# Substitutions in an antibody Fv against a Streptomyces acyl carrier protein

The surface this antibody Fv covers lies at the C-terminal end of an acyl carrier protein from Streptomyces: one face of the last helix and the short tail beyond it. The patch is rich in alanine and threonine, with an aspartate at one end and an arginine near the other.

Target sequence: MATTASHLIEILSHKFDLGDHITPTTPFTDLDLDSLVLVELAVILSRTYGVPVDESELAEAGTVDEVVALLATKRTAAA

Starting Fv: VH: EVQLVESGGGLVQPGGSLRLSCAASGFTVSDYAFSWVRQAPGKGLEWVSVIFIGGNTNYADSVKGRFTISRHNSKNTLYLQMNSLRAEDTAVYYCARLQAPKEVWGQGTTVTVSS VL: DIVMTQSPSFLSASVGDRVTITCRASQGIDIYLAWYQQKPGKAPKLLIYAASFLGSGVPSRFSGSGSGTEFTLTISSLQPEDFATYYCQQLYDLSAFTFGQGTKLEIK

Here is the predicted structure of the unmutated complex.
């Protein structure tokens, strides 16, 4: 079954072409994500998960795992 | 500093009504979602109700139609209006601010429904 | 409503033991599960959220794992202050955030 973490990794690997060895704990700083990629990712995640996410929150989270935790918290609060 | 304080509990007869308050300090209630959770004497936790940031609400089946959760931003306070009370509503009622990784819970207020 | 079933309901263990508590959901809940600790006369305290993330100020001897329908809370080395009742709660179904029935953990 696809997980939220695997979905995020797929987006990073395919849509942003950031490699095929991304793990839930891989720091975003190792992926050389620029701020435009993070802004676009924030738009994608906001639409996909129905919660407001911005670039600074993604940068602060810093890994797929921490983004998953952020999304879960927002889902519970924003319904 | 960040705190929730419940009040308004007491002894009430079956069929009666009671309004619980949950006063917030150190933060703005409109920025968060909240739940009421209750615990009957010697029993486990039972989720009662939620109010989301946008104002939508949900209720446990056991209280639906009898209880109403609300938020009053000017008073920075949550309420639980409880109508048509029954003996099985006897419990400690907790108010909780929902936001992991750090949730905020009040100390609880006791409601006893008895003749 | 999603039914959350904890096992065991009661557990006796010694200081220093590794303790595992299981929570099963009646349908898939992805990672939307929290664990709480409650001591007598006190409000519940968040331990774990999103199945595996530590709540604020929670000691690292606590860990959570699982997704879908089966979840575990583990205490790697039980301390005297860990006597409590433990609850899981699903937050997948936004219409009803149901709790498990609880697991009471006692010394010995």

Binder residues carry the prefix VH or VL and are numbered sequentially along each chain. Residues without a prefix belong to the target. All structures and binding outcomes here are computed, not measured.

At the start, VL lies along the target helix from D65 to R75, while VH meets T76, A77 and A79. Each trial alters the baseline, meaning the best design so far, and is compared with it.

## Trial 1: VH A33L, VH A100S and VL F53W

VH A33 in CDR-H1 rests against target A77, VH A100 in CDR-H3 grazes T73, and VL F53 in CDR-L2 covers D65 and A69. Is a variant with leucine, serine and tryptophan in their places predicted to bind more strongly?

No, predicted binding is far weaker, and no reliable pose emerges. All three side chains grow, so crowding is plausible, but no single substitution can be blamed.

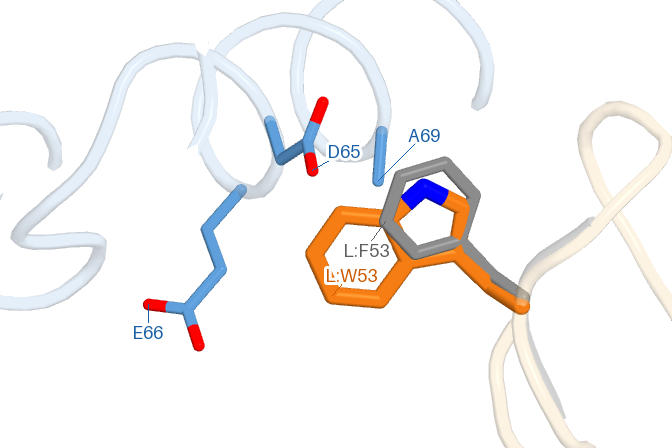
VL F53W, overlaid on the earlier pose, with the old side chain in gray, the new one in orange and target D65, E66 and A69 in blue. Here and below, any dashes link polar atoms that lie close in one sampled model; the text follows the consensus of the predictions, so the two can differ.

## Trial 2: VH F52L

The ring of VH F52 in CDR-H2 lies against target T76 and A79. How does leucine here affect the favourability of binding?

Computed favourability falls sharply, and the Fv cannot be placed with confidence. A broad, flat ring probably covers these small residues better than a branched side chain does.

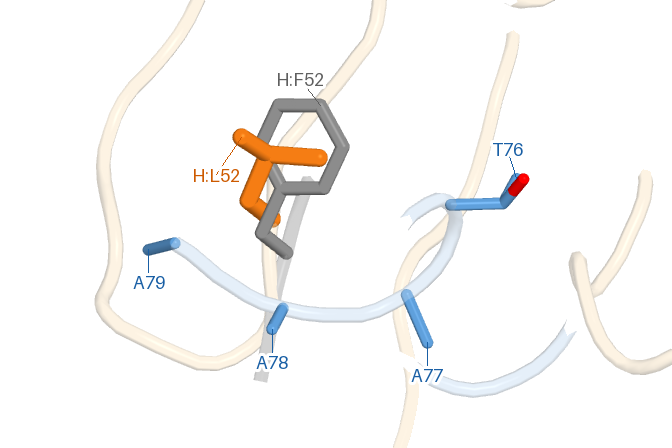
VH F52L beside target T76, A77, A78 and A79.

## Trial 3: VH I53M

VH I53 in CDR-H2 touches target A77, and their backbones share a hydrogen bond. Suppose it becomes methionine. Is binding predicted to drop?

Yes, it is predicted to drop, and the pose becomes uncertain. Methionine has the same backbone groups, but its long, flexible side chain may support this close approach less well.

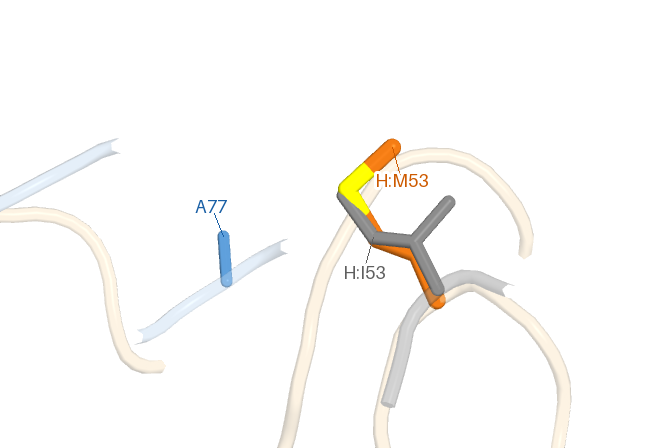
VH I53M beside target A77.

## Trial 4: VH I53L, VH Q99A and VL S52A

VH I53, the partner of target A77, now becomes leucine. Alanine replaces both VH Q99 in CDR-H3, which skims T73, and VL S52 in CDR-L2, which has no lasting target contact. A colleague expects poorer binding. Does the prediction agree?

No, predicted binding is stronger, and all three substitutions enter the baseline. VH L53 keeps both interactions with A77, VH A99 still only skims T73, and VL A52 stays out of contact. The unchanged VH L98 now settles against T76. A smaller neighbour may give it room, though the trial does not separate the three effects.

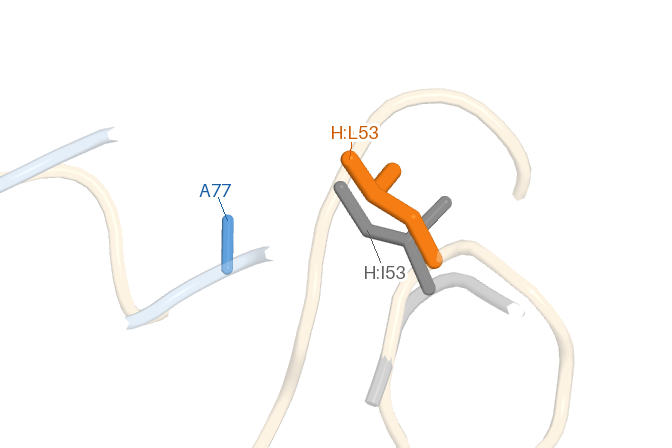
VH I53L beside target A77.

## Trial 5: VH N56V

VH N56 in CDR-H2 leans on target A79 and hydrogen-bonds to its backbone. Is the valine variant predicted to bind more strongly?

No, it is predicted to bind far more weakly, with no dependable pose. Valine's side chain cannot form hydrogen bonds, and it may be a poor neighbour for the polar backbone at the target's end.

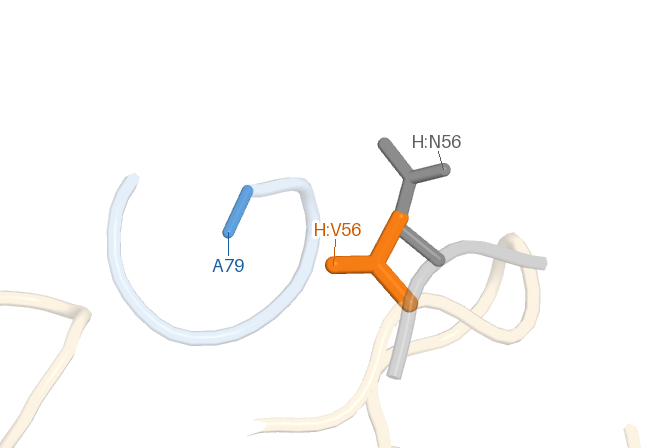
VH N56V beside target A79.

## Trial 6: VL L94K

VL L94 in CDR-L3 sits against target R75. What does lysine here do to the favourability of binding?

Computed favourability rises, and VL L94K joins the baseline. The lysine still lies against R75 and adds hydrogen bonds to the backbone of R75 and A78, while VH F52 gains contact with A77. Carbonyl oxygens left exposed at a helix's C-terminal end suit a positively charged donor, which may outweigh the like charge of R75 nearby.

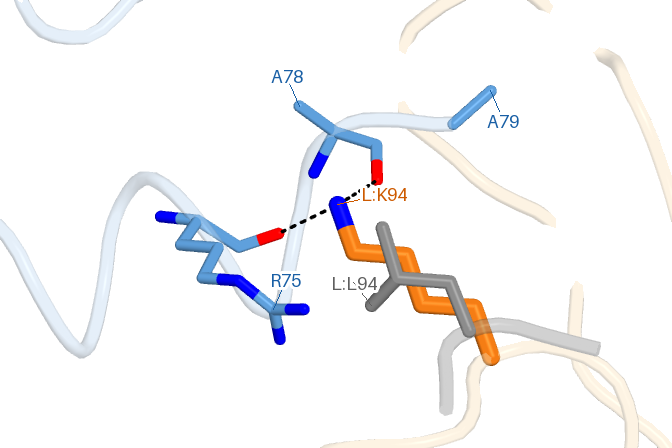
VL L94K beside target R75, A78 and A79.

## Trial 7: VH F52Y

VH F52 now spans target A77, A78 and A79. If it becomes tyrosine, is binding predicted to drop?

No, it is predicted to stay about level, and the baseline keeps phenylalanine. Tyrosine covers the same three alanines, and the charge of VL K94 is no longer close to R75. The ring seems to be what matters, with the hydroxyl adding little.

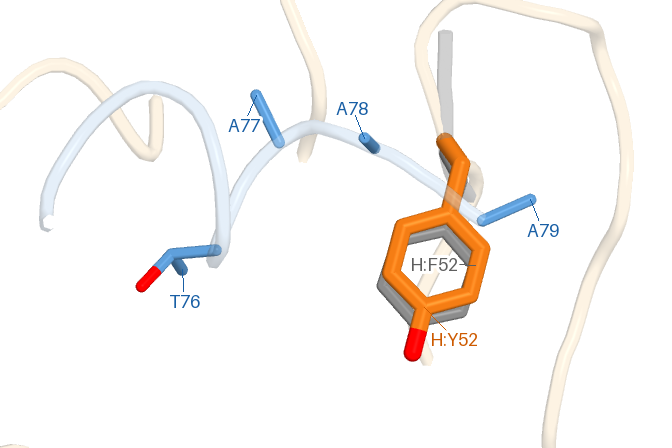
VH F52Y beside target T76, A77, A78 and A79.

## Trial 8: VH L98D, VL D30Y and VL Y49W

VH L98 contacts target T76, VL D30 in CDR-L1 has no steady target partner, and the framework residue VL Y49 rests on A69. Is it true that aspartate, tyrosine and tryptophan in their places weaken predicted binding?

Yes, by a wide margin, and no trustworthy pose results. Burying a charge against T76 could be costly, although either VL substitution might also be responsible.

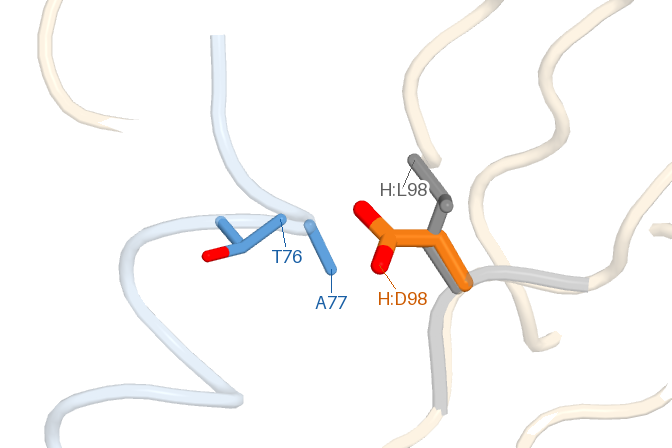
VH L98D, overlaid on the earlier pose, beside target T76 and A77.

## Trial 9: VH F52G, VL I31V and VL Y49R

VH F52 covers the target's last three alanines, VL I31 in CDR-L1 brushes V68, and VL Y49 meets A69. Is a variant with glycine, valine and arginine here predicted to bind more strongly?

No, modelled binding is much weaker. VH G52 hardly reaches A77 and A79, VL R49 only grazes A69 and T73, and VL V31 still brushes V68. VH A99 gains contact with T73, T76 and A77, but VH N56 no longer rests on A79. Two hydrogen bonds also disappear: from the VH A100 backbone to T73, and from VL K94 to the R75 backbone. Removing two aromatic rings probably lets the interface shift.

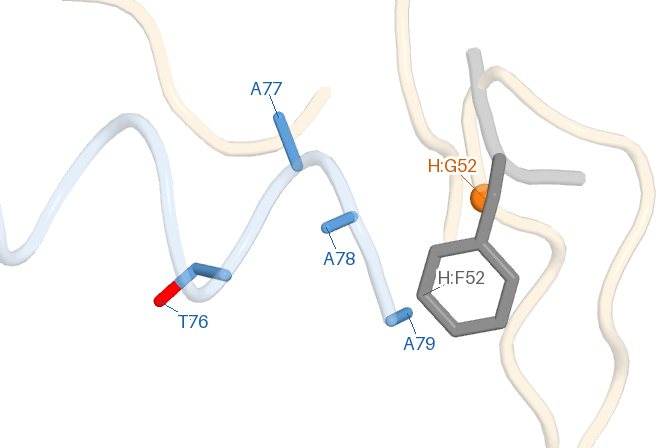
VH F52G beside target T76, A77, A78 and A79.

## Trial 10: VH F52Y, VL Y32T and VL Y92D

VH F52 lies over the target's tail, VL Y32 in CDR-L1 presses on A72 and R75, and VL Y92 in CDR-L3 hydrogen-bonds to R75 through its own backbone. How do tyrosine, threonine and aspartate here affect the favourability of binding?

Predicted favourability falls steeply, leaving the pose unresolved. Since VH F52Y alone is about neutral, suspicion falls on the loss of one or both VL rings near R75.

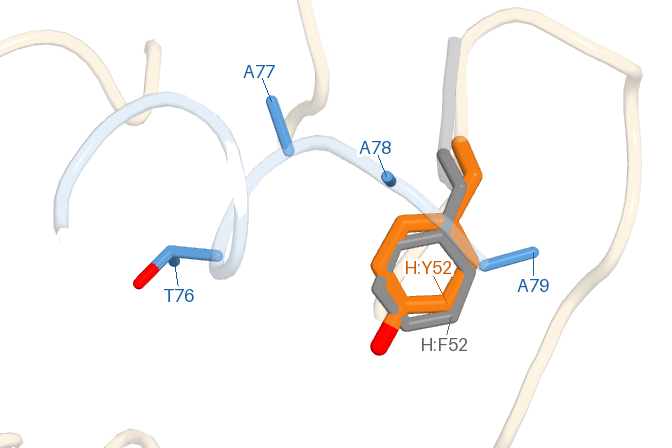
VH F52Y, overlaid on the earlier pose, beside target T76, A77, A78 and A79.

## Trial 11: VL D30S

VL D30 makes no persistent contact with the target. Assume serine replaces it. Is binding predicted to drop?

Yes, a large drop is predicted, with no convincing pose. The contacts do not explain this result.

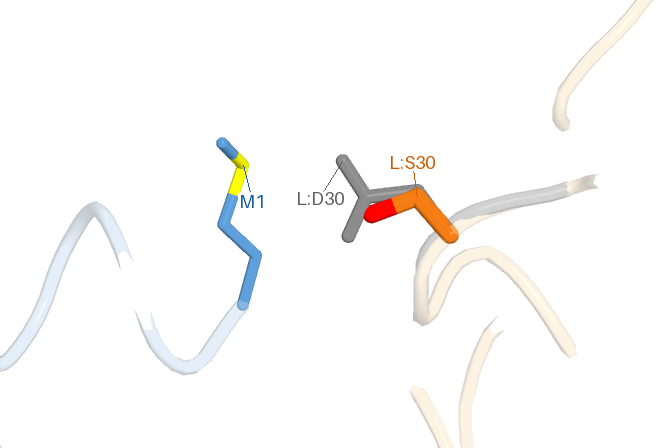
VL D30S, overlaid on the earlier pose, with target M1.

## Trial 12: VL Y92F

VL Y92 holds target R75 through a backbone hydrogen bond. A colleague thinks that phenylalanine, lacking the hydroxyl, would bind more poorly. Is that the prediction?

No, predicted binding is comparable, and tyrosine stays in the baseline. VL F92 makes the same backbone bond, so the hydroxyl appears dispensable.

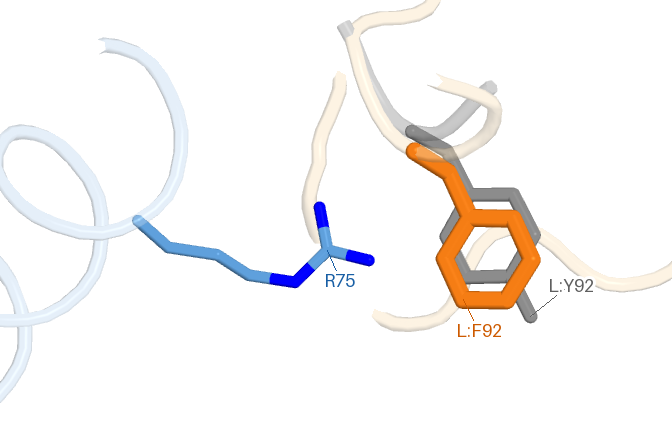
VL Y92F beside target R75.

## Trial 13: VL Y92R

The same VL Y92, bonded to target R75, now becomes arginine. Is this variant predicted to bind more strongly?

No, it is predicted to bind far more weakly. VL R92 has no steady target contact, and VH L98 leaves T76. In exchange, VH N56 bonds to the A79 backbone and VL L91 touches T76. The lost ring may help position the loop, and repulsion from R75 may add to the cost.

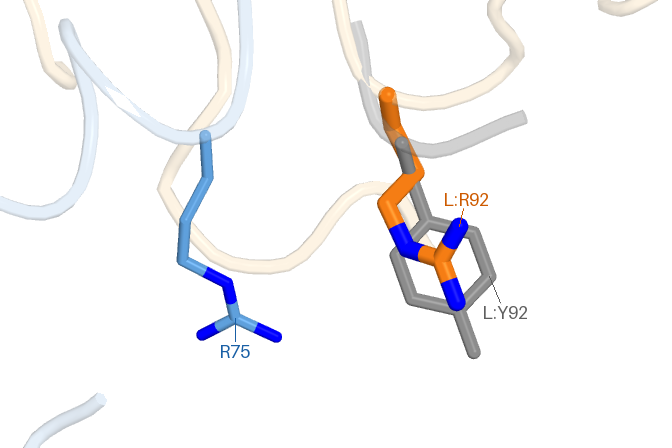
VL Y92R beside target R75.

## Trial 14: VL L91Y

VL L91 in CDR-L3 also uses its backbone to hydrogen-bond to target R75. How does tyrosine here change the favourability of binding?

Computed favourability drops greatly, and no clear pose is found. The larger side chain may not fit while the backbone stays within reach of R75.

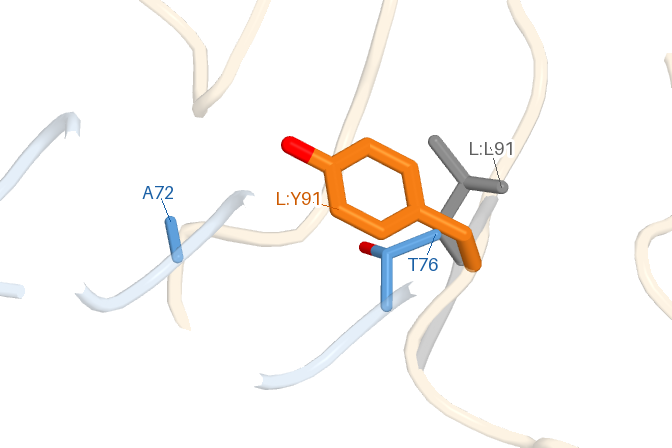
VL L91Y, overlaid on the earlier pose, beside target A72 and T76.

## Trial 15: VH A99Q, VL Y92Q and VL K94Q

VH A99 skims target T73, VL Y92 bonds to R75, and VL K94 bonds to the backbone of R75 and A78. If all three become glutamine, is binding predicted to drop?

Yes, it is predicted to drop heavily, and the pose is uncertain. The variant gives up a ring and a positive charge while restoring bulk beside VH L98, and any of these could contribute.

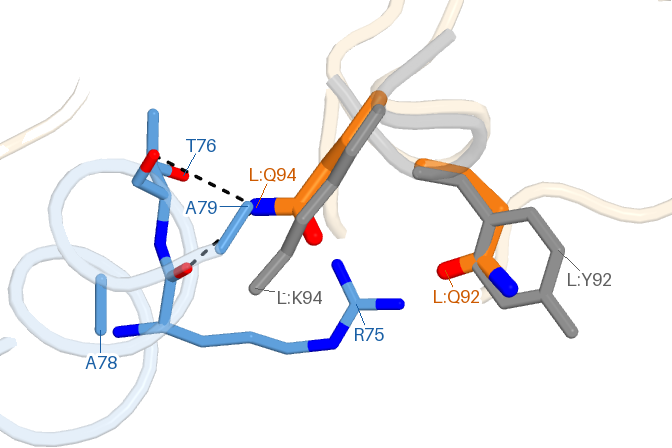
VL K94Q and VL Y92Q beside target R75, T76, A78 and A79.

## Trial 16: VH N56L, VL I31L and VL K94W

VH N56 touches target A79 and VL I31 brushes V68, and both become leucine. VL K94, bonded to the backbone of R75 and A78, becomes tryptophan. Would a colleague be justified in expecting poorer binding?

Yes, predicted binding is far poorer, without a reliable pose. Trading two polar side chains for hydrophobic ones plausibly leaves the tail's backbone short of partners, though the individual effects are unknown.

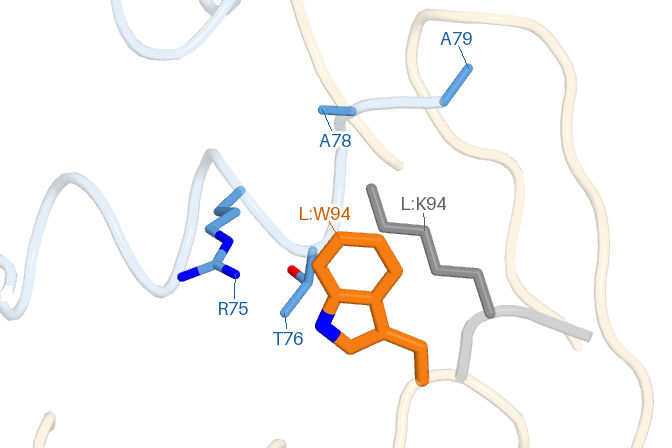
VL K94W beside target R75, T76, A78 and A79.

## The final design

The best design is the baseline from trial 6, carrying VH I53L, VH Q99A, VL S52A and VL L94K. It is predicted to bind far better than the starting Fv, with moderate confidence in the modelled interface.

Final Fv: VH: EVQLVESGGGLVQPGGSLRLSCAASGFTVSDYAFSWVRQAPGKGLEWVSVIFLGGNTNYADSVKGRFTISRHNSKNTLYLQMNSLRAEDTAVYYCARLAAPKEVWGQGTTVTVSS VL: DIVMTQSPSFLSASVGDRVTITCRASQGIDIYLAWYQQKPGKAPKLLIYAAAFLGSGVPSRFSGSGSGTEFTLTISSLQPEDFATYYCQQLYDKSAFTFGQGTKLEIK

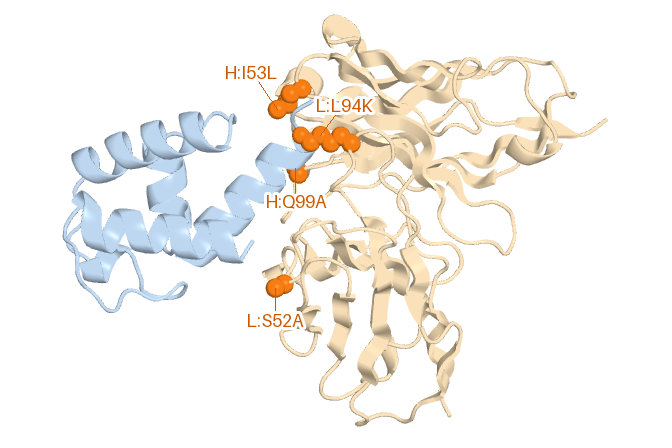
The whole final complex, with the target in pale blue, the binder in pale orange and the side chains that differ from the start as orange spheres.

## What this target wants from a binder

Around target T76 to A79, the predictions favour close packing combined with hydrogen bonds to the backbone. That means phenylalanine or tyrosine at VH 52, asparagine at VH 56, and lysine at VL 94, the only substitution shown to help on its own. Leucine at VH 53 and alanine at VH 99 are favoured as part of a group, with VH A33 on A77 and VH L98 and VL F97 on T76.

Along the helix, the favoured design keeps the rings of VL Y32, VL Y49 and VL F53, and the VH A100 backbone bonds to T73. Target R75 is held by the backbones of VL 91 and VL 92, where the predictions prefer leucine and an aromatic ring respectively.

The predictions argue against removing the ring at VH 52, and against methionine at VH 53, valine at VH 56, tyrosine at VL 91 and arginine at VL 92. They also favour keeping VL D30, even though it has no steady contact with the target.